# Designing a minibinder against a bacterial NADPH-dependent FMN reductase-like domain-containing protein

Target sequence: MKQKIKILAVIGSASPHSSNLSLVKRLQQLNDEWELSIWEDLSVLPHFDPEQAAGDSPASVLQIRKAVANADGIIISTPEYIFSIPARLKNMLEWCVATTVFEQKPSGIITASASGAKGHSELQLIMQTLGARFTQETCLLIRGVKGKISEDGIIKDPALEEDLQKFSRALQSLIVPAAGTP

Starting minibinder: SGEEEERREMRFKAIVEIKYLLIEAITSDYNEEQRAEVKKFHSRFLSLRADPDASLEEFESLIEELKIFLEKNQ

Folding the sequences together gives this model.
Amino acid sequence: MKQKIKILAVIGSASPHSSNLSLVKRLQQLNDEWELSIWEDLSVLPHFDPEQAAGDSPASVLQIRKAVANADGIIISTPEYIFSIPARLKNMLEWCVATTVFEQKPSGIITASASGAKGHSELQLIMQTLGARFTQETCLLIRGVKGKISEDGIIKDPALEEDLQKFSRALQSLIVPAAGTP
Amino acid sequence: SGEEEERREMRFKAIVEIKYLLIEAITSDYNEEQRAEVKKFHSRFLSLRADPDASLEEFESLIEELKIFLEKNQ
């Protein structure tokens, strides 16, 4: 009996039906071993408060921390807003600093935007600081993403399709390494 | 022992504080020289975190240096 790998995908975009969501939905189709849950609306999290983070955290914060903790792997799929990750994504990550939920957690990072290089670099440093496990192969920067996805969310760029397949395999290997891998 | 638990709690709290300080530094709008300094602090943190013999005092020293850096570069 083969049990599915639990993946939590966190969407950083403030827009519904974003390209970032379309990418995650394609990844779900690519890997039938994944049970993928999507957290689409980070606005339900209150603004980070360090006193509450150290003590009695809000219910929505406890819910997303629990979702991260229970996942076998994490995918963050986000645009770049004003040279950085979106404020709501940064807020979620700040709520997780006083926890171990990302420690050694296999993670994939997708930055998909018109540009995205600065946000992509900063997110990697943030996730590394939180203790997440990722490799170059589980980090994907997609420039000009809207030109690569159709209006109905279908990937129309063959290079992007290949990159998503490589990303999917790399994250799978990070979660379930081959025998004898340290 | 209760002393070992106290040191583990103090170490965890120090690690949490360093994470907050580093994320503040990483996300600040700094120039290349300031970003290079942040990378040095970050590398030092990762080394201490990976070292099971790292002392509480080493974590506390990093906290102090990060606070000074952040204050200087406001």

All structures and binding outcomes here are computed predictions, with no experiments behind them.

## The contacts near the target's V97 and E103

Round 1 made the replacements R8Q+Y20F+K39E+R49M, and predicted binding was much weaker than for the starting design. On the binder's first helix, Y20 had packed against the target's F48 and V97. On its second, R49 had formed a salt bridge with the target's E103 and a hydrogen bond to the backbone of T129, while binder residues R8 and K39 had no steady contacts. The variant could not be placed reliably on the target. Methionine can make neither of arginine's polar interactions, a plausible cost, but no single replacement could be blamed.

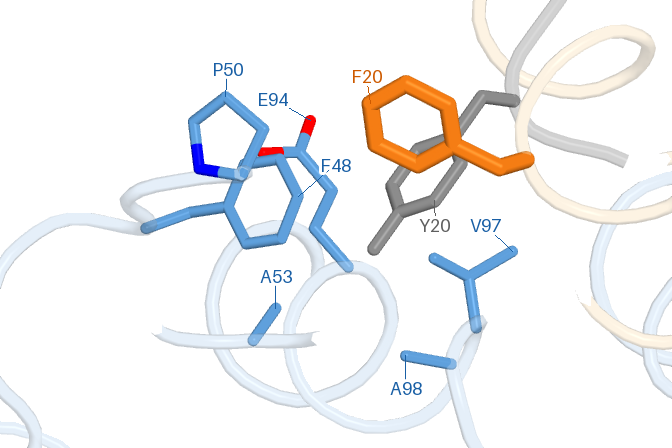
Y20F beside the target's F48, V97 and A98, with the old side chain in gray, the new one in orange and target residues in blue. Throughout, dashed lines are the polar contacts of just the one model drawn; the discussion ignores those that don't recur across predictions.

Round 2 tried Y20P alone, which pushed predicted binding sharply downward. The model found no dependable pose. Proline removed the ring that had rested on the target's F48 and V97, and because it lacks a backbone amide hydrogen, it probably also disturbed the binder's first helix.

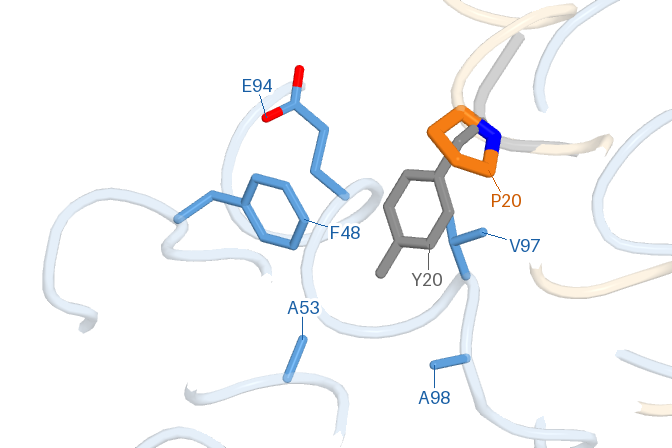
Y20P, laid onto the earlier design's pose, near the target's F48 and V97.

Once V16I+Y20N+H42T+R49K was introduced in round 3, the design became a much weaker predicted binder. The binder's V16 had packed on the target's A98, and its H42 had lain against Q128 while hydrogen bonding to T129. Both changed along with positions 20 and 49, and the docking became uncertain. Lysine kept the positive charge at 49, but that was not enough to preserve the modeled complex in this combination.

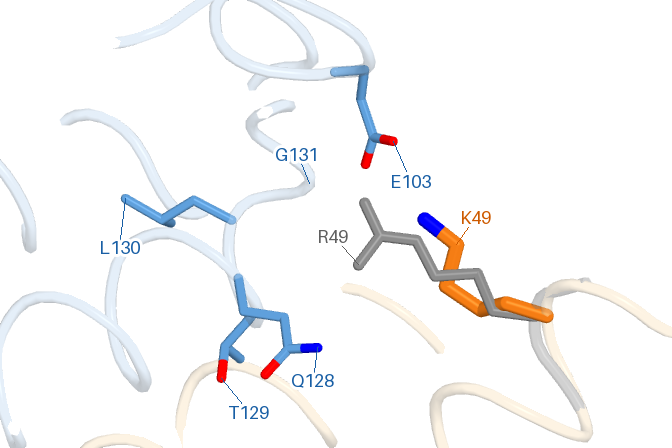
R49K, laid onto the earlier design's pose, near the target's E103, Q128 and T129.

## The face against the target's L125 to T129

In round 4, binding was evaluated for K19Q+I26E, which badly hurt it in the prediction. The binder's K19 had done two jobs on the first helix: it packed on the target's V97 and T129, and its charged tip paired with E103. Further along, the binder's I26 had packed on the target's L125. Glutamine gave up the charge, and glutamate brought an acid to a hydrophobic contact. Either could explain why no credible pose emerged.

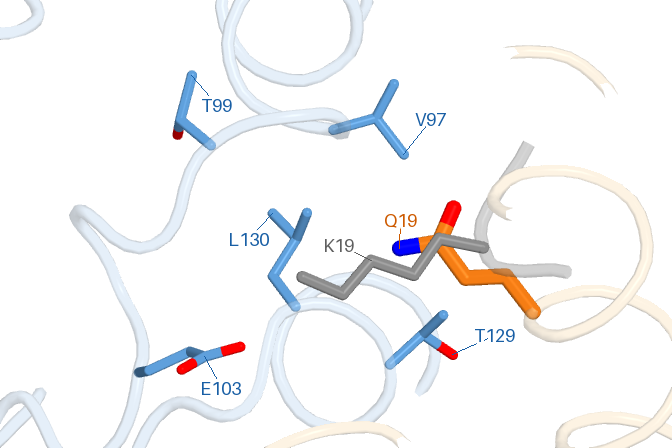
K19Q beside the target's V97, E103 and T129.

When Y20F+L22Q+I23Q+F45H was modeled in round 5, the complex was strongly destabilized. The binder's L22 and I23 had both packed on the target's T129, with I23 also reaching I126, and the binder's F45 had only grazed T129. The variant had no well-defined position on the target. Making three hydrophobic side chains polar may have spoiled this patch or the packing between the binder's own helices.

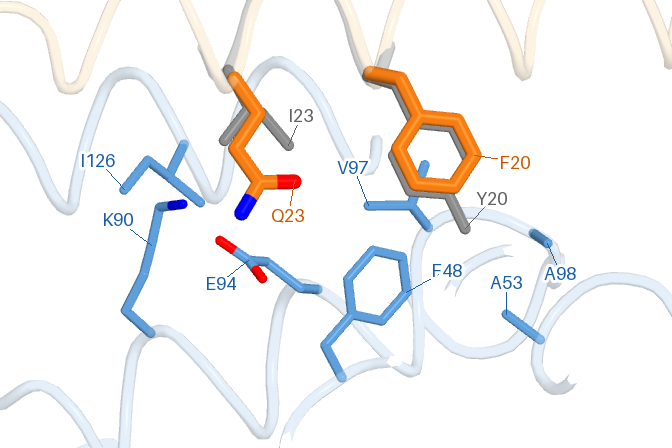
I23Q and Y20F, laid onto the earlier design's pose, near the target's F48, V97 and I126.

For I26M+R35D in round 6, the prediction was far weaker binding than the running best. The binder's R35, on the second helix, had sat close to the target's K118, so swapping its like charge for an acid looked favorable on paper. Yet the model could not settle on a pose. Flexible methionine may have fitted the target's L125 less well than isoleucine, or aspartate may have weakened the helix.

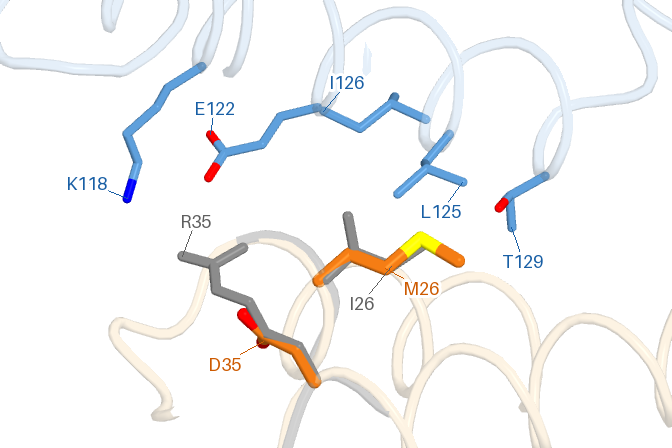
I26M and R35D, laid onto the earlier design's pose, near the target's K118, E122 and L125.

Round 7 tried F12I+K19H+L22V+F45H, which drove predicted binding far down. The binder's F12 had only brushed the target's A98 and T100, and its F45 contact was equally faint, so the more obvious risks lay at 19 and 22. Histidine is shorter than lysine and mostly neutral, a poor partner for the target's E103, and valine has less reach than leucine toward T129. Without a trustworthy pose, these remained inferences.

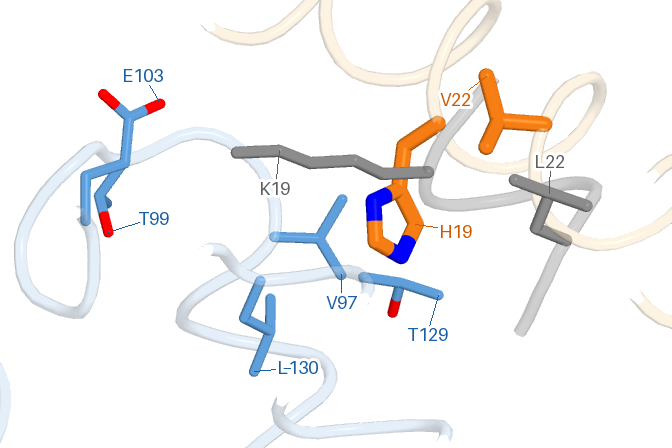
K19H and L22V beside the target's V97, E103 and T129.

## Binder positions 19, 20 and 49

With Y20S+R49S in place in round 8, the design was predicted to bind far more weakly. Two long binder side chains became very short ones, unlikely to reach the target's F48 and V97 from position 20 or its E103 from position 49. No convincing complex formed in the model.

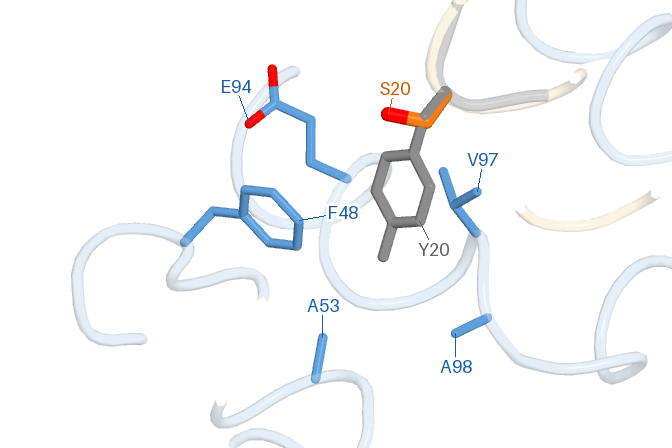
Y20S, laid onto the earlier design's pose, near the target's F48 and V97.

Round 9 evaluated K19E alone, which severely hurt predicted binding. The reversal put a negative charge where the binder's lysine had paired with the target's E103, and the pose became unreliable. Attraction had probably turned to repulsion. This fitted rounds 4 and 7, which had also removed that positive charge, though alongside other changes.

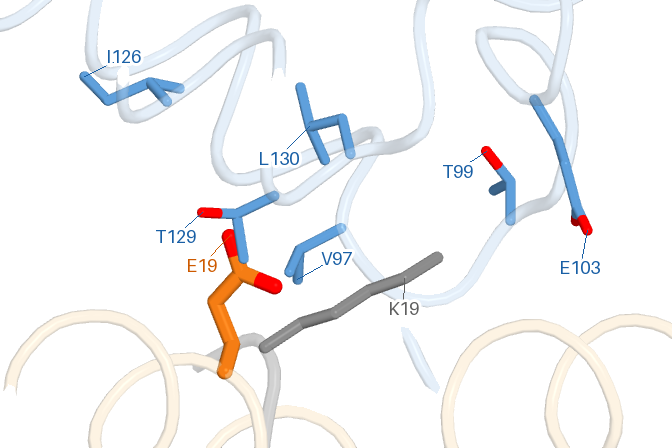
K19E beside the target's V97, E103 and T129.

When Y20Q was modeled in round 10, the complex was greatly stabilized, and this variant became the running best. Glutamine still packed on the target's V97 but no longer on F48. Elsewhere, the binder's K19 gained a hydrogen bond to the backbone of the target's V97, and its I26 gained packing on E122 and I126. Three contacts disappeared: binder I23 with target T129, binder T27 with target I126, and the salt bridge from binder R49 to target E103.

The smaller side chain may have let the helix settle differently while still being long enough to reach the target's V97, as asparagine and serine might not have been. The contact changes alone did not explain so large a gain.

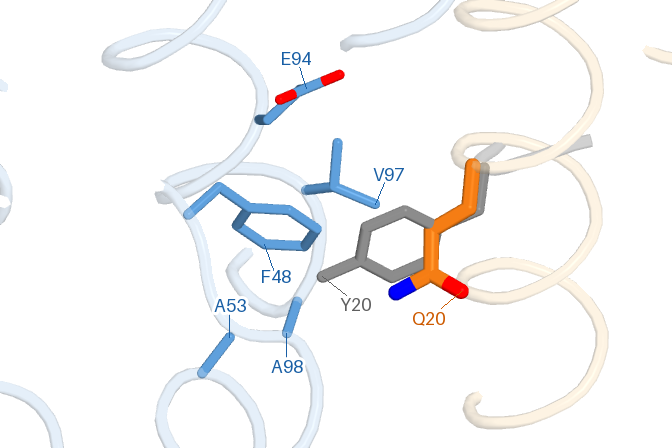
Y20Q beside the target's F48, E94 and V97.

Round 11 added M10Q+R49Q, and predicted binding was much weakened relative to the running best. The binder's M10 had no steady target contact, but R49 had been hydrogen bonding to the backbone of the target's Q128 and T129. The variant lacked a reliable pose. Glutamine is shorter than arginine and uncharged, so it may have failed to hold those backbone groups, although a structural role for M10 could not be excluded.

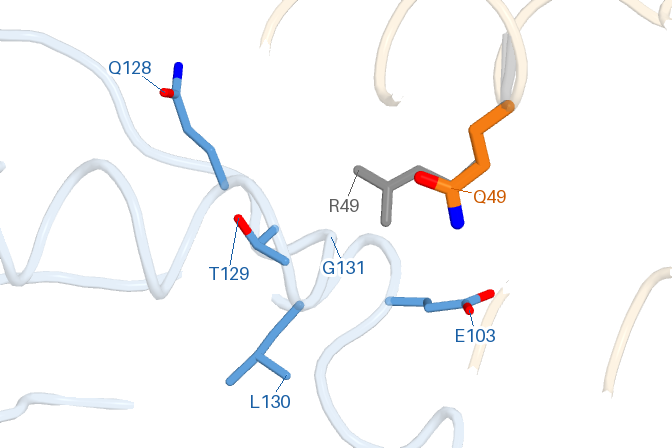
R49Q, laid onto the earlier design's pose, near the target's E103, Q128 and T129.

## The binder's second helix and the loop before it

Round 12 combined R8E+Q20Y+K39E+H42L, which pushed predicted binding upward and gave a new running best. The binder's H42 had packed on the target's L125 and Q128, with hydrogen bonds to the L125 backbone and to T129. Leucine gave up those bonds and packed on all three residues. The binder's E39 packed on the target's L125, which lysine had hardly reached, and the restored Y20 again covered F48 and V97. Binder position 8 stayed out of steady contact.

The binder's R49 regained its salt bridge to the target's E103 but lost its backbone hydrogen bonds, and F45 stopped packing on the target's T129. Better hydrophobic coverage around the target's L125 was a reasonable explanation for the gain, though no replacement was isolated.

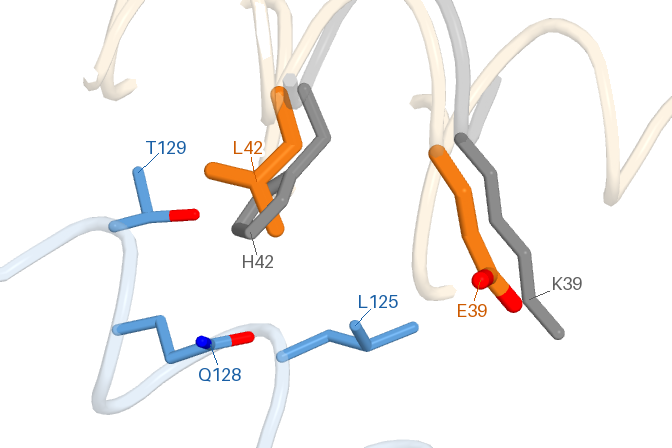
H42L and K39E beside the target's L125, Q128 and T129.

Once D29N+R35K was introduced in round 13, the design became a tighter predicted binder, and both replacements were carried forward. Neither old residue had a steady target contact in the running best. The binder's N29, in the loop, made only glancing contact with the target's K118, and K35 placed a like charge near that same residue. These contacts did not account for the improvement.

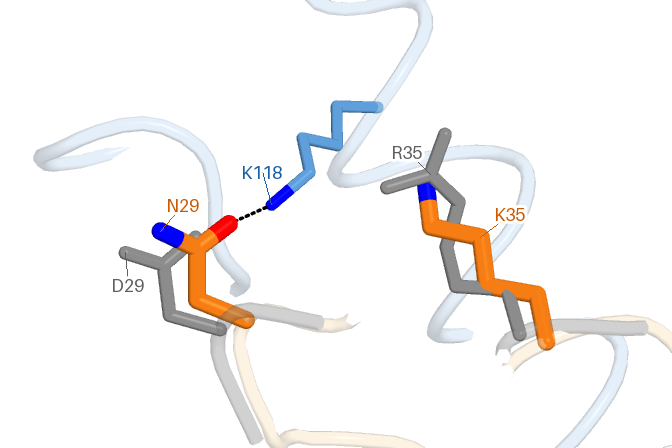
D29N and R35K near the target's K118.

## The packing along the binder's first helix

Round 14 evaluated F12W+V16S+I23M+L42F, which did heavy damage to predicted binding. The binder's F12 had lightly touched the target's A98 to T100, V16 had packed on A98, I23 on I126 and T129, and L42 on L125, Q128 and T129. No pose could be assigned with confidence. Serine offered less hydrophobic surface, while the longer or bulkier side chains may have crowded the interface.

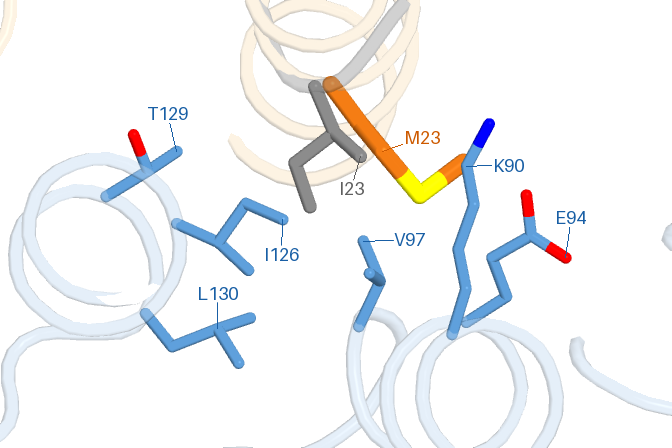
I23M, laid onto the earlier design's pose, near the target's V97, I126 and T129.

When Y20Q+K35R was modeled in round 15, the complex was destabilized, and the running best stood. Glutamine only skimmed the target's F48 and V97, where tyrosine had packed. Arginine at binder position 35 no longer had lysine's like-charge approach to the target's K118 and just grazed L125. The thinner packing at position 20 may have mattered, but K35R could also have contributed. A replacement that had helped greatly in round 10 could not be assumed to help in a different sequence.

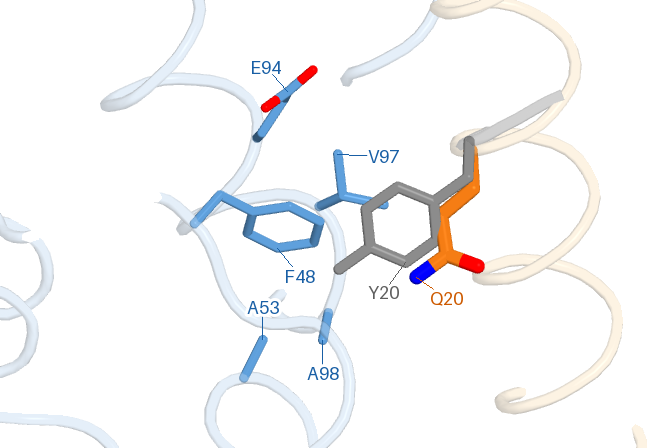
Y20Q beside the target's F48, V97 and A98.

For I23L in round 16, predicted binding was essentially unchanged, and the running best kept its isoleucine. Leucine packed on the same target residues, I126 and T129, suggesting that this site accepted either shape of a similarly sized hydrophobic side chain.

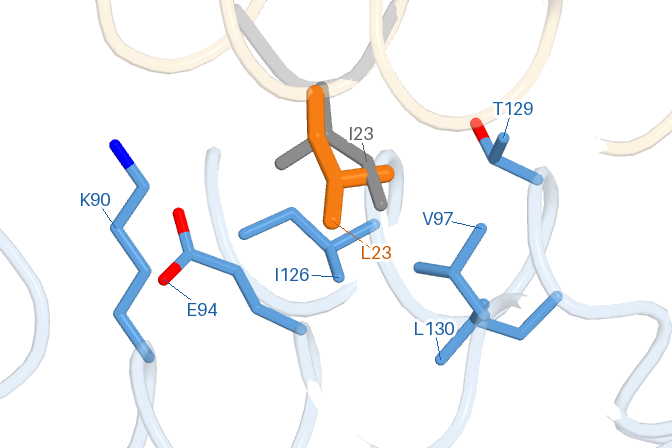
I23L beside the target's I126 and T129.

## The whole interface

The best design overall came from round 13: SGEEEEREEMRFKAIVEIKYLLIEAITSNYNEEQKAEVEKFLSRFLSLRADPDASLEEFESLIEELKIFLEKNQ

It differed from the start by R8E+D29N+R35K+K39E+H42L, with position 20 back at tyrosine. It ranked far above the starting design, and its interface was predicted with confidence.

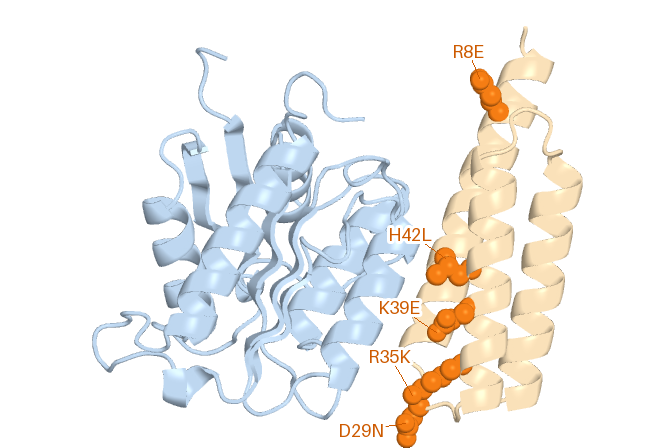
The final complex, with the target in pale blue, the binder in pale orange and side chains that differ from the start as orange spheres.

The predictions favored a hydrophobic binder surface over the target's L125, I126, Q128 and T129, supplied by L22, I23 and I26 on the first helix and L42 and L46 on the second. Leucine served as well as isoleucine at 23. At the edges, the binder's V16 packed on the target's A98, E39 packed on L125, and T27 hydrogen bonded to K90 while packing on K90 and E122.

They also favored long, positive side chains at binder positions 19 and 49, facing the target's E103. The evidence was most direct for K19, since R49 was only ever replaced in combinations, all of which fared poorly. Position 20 did best with a side chain able to pack on the target's V97: tyrosine in the final design, or glutamine in the starting background. N29 and K35 were favored as a pair, for no evident reason.

The predictions argued against an acid at binder position 19 and proline at 20. Less directly, they disfavored short side chains at 20 and 49, and polar ones at 16, 22, 23 and 26.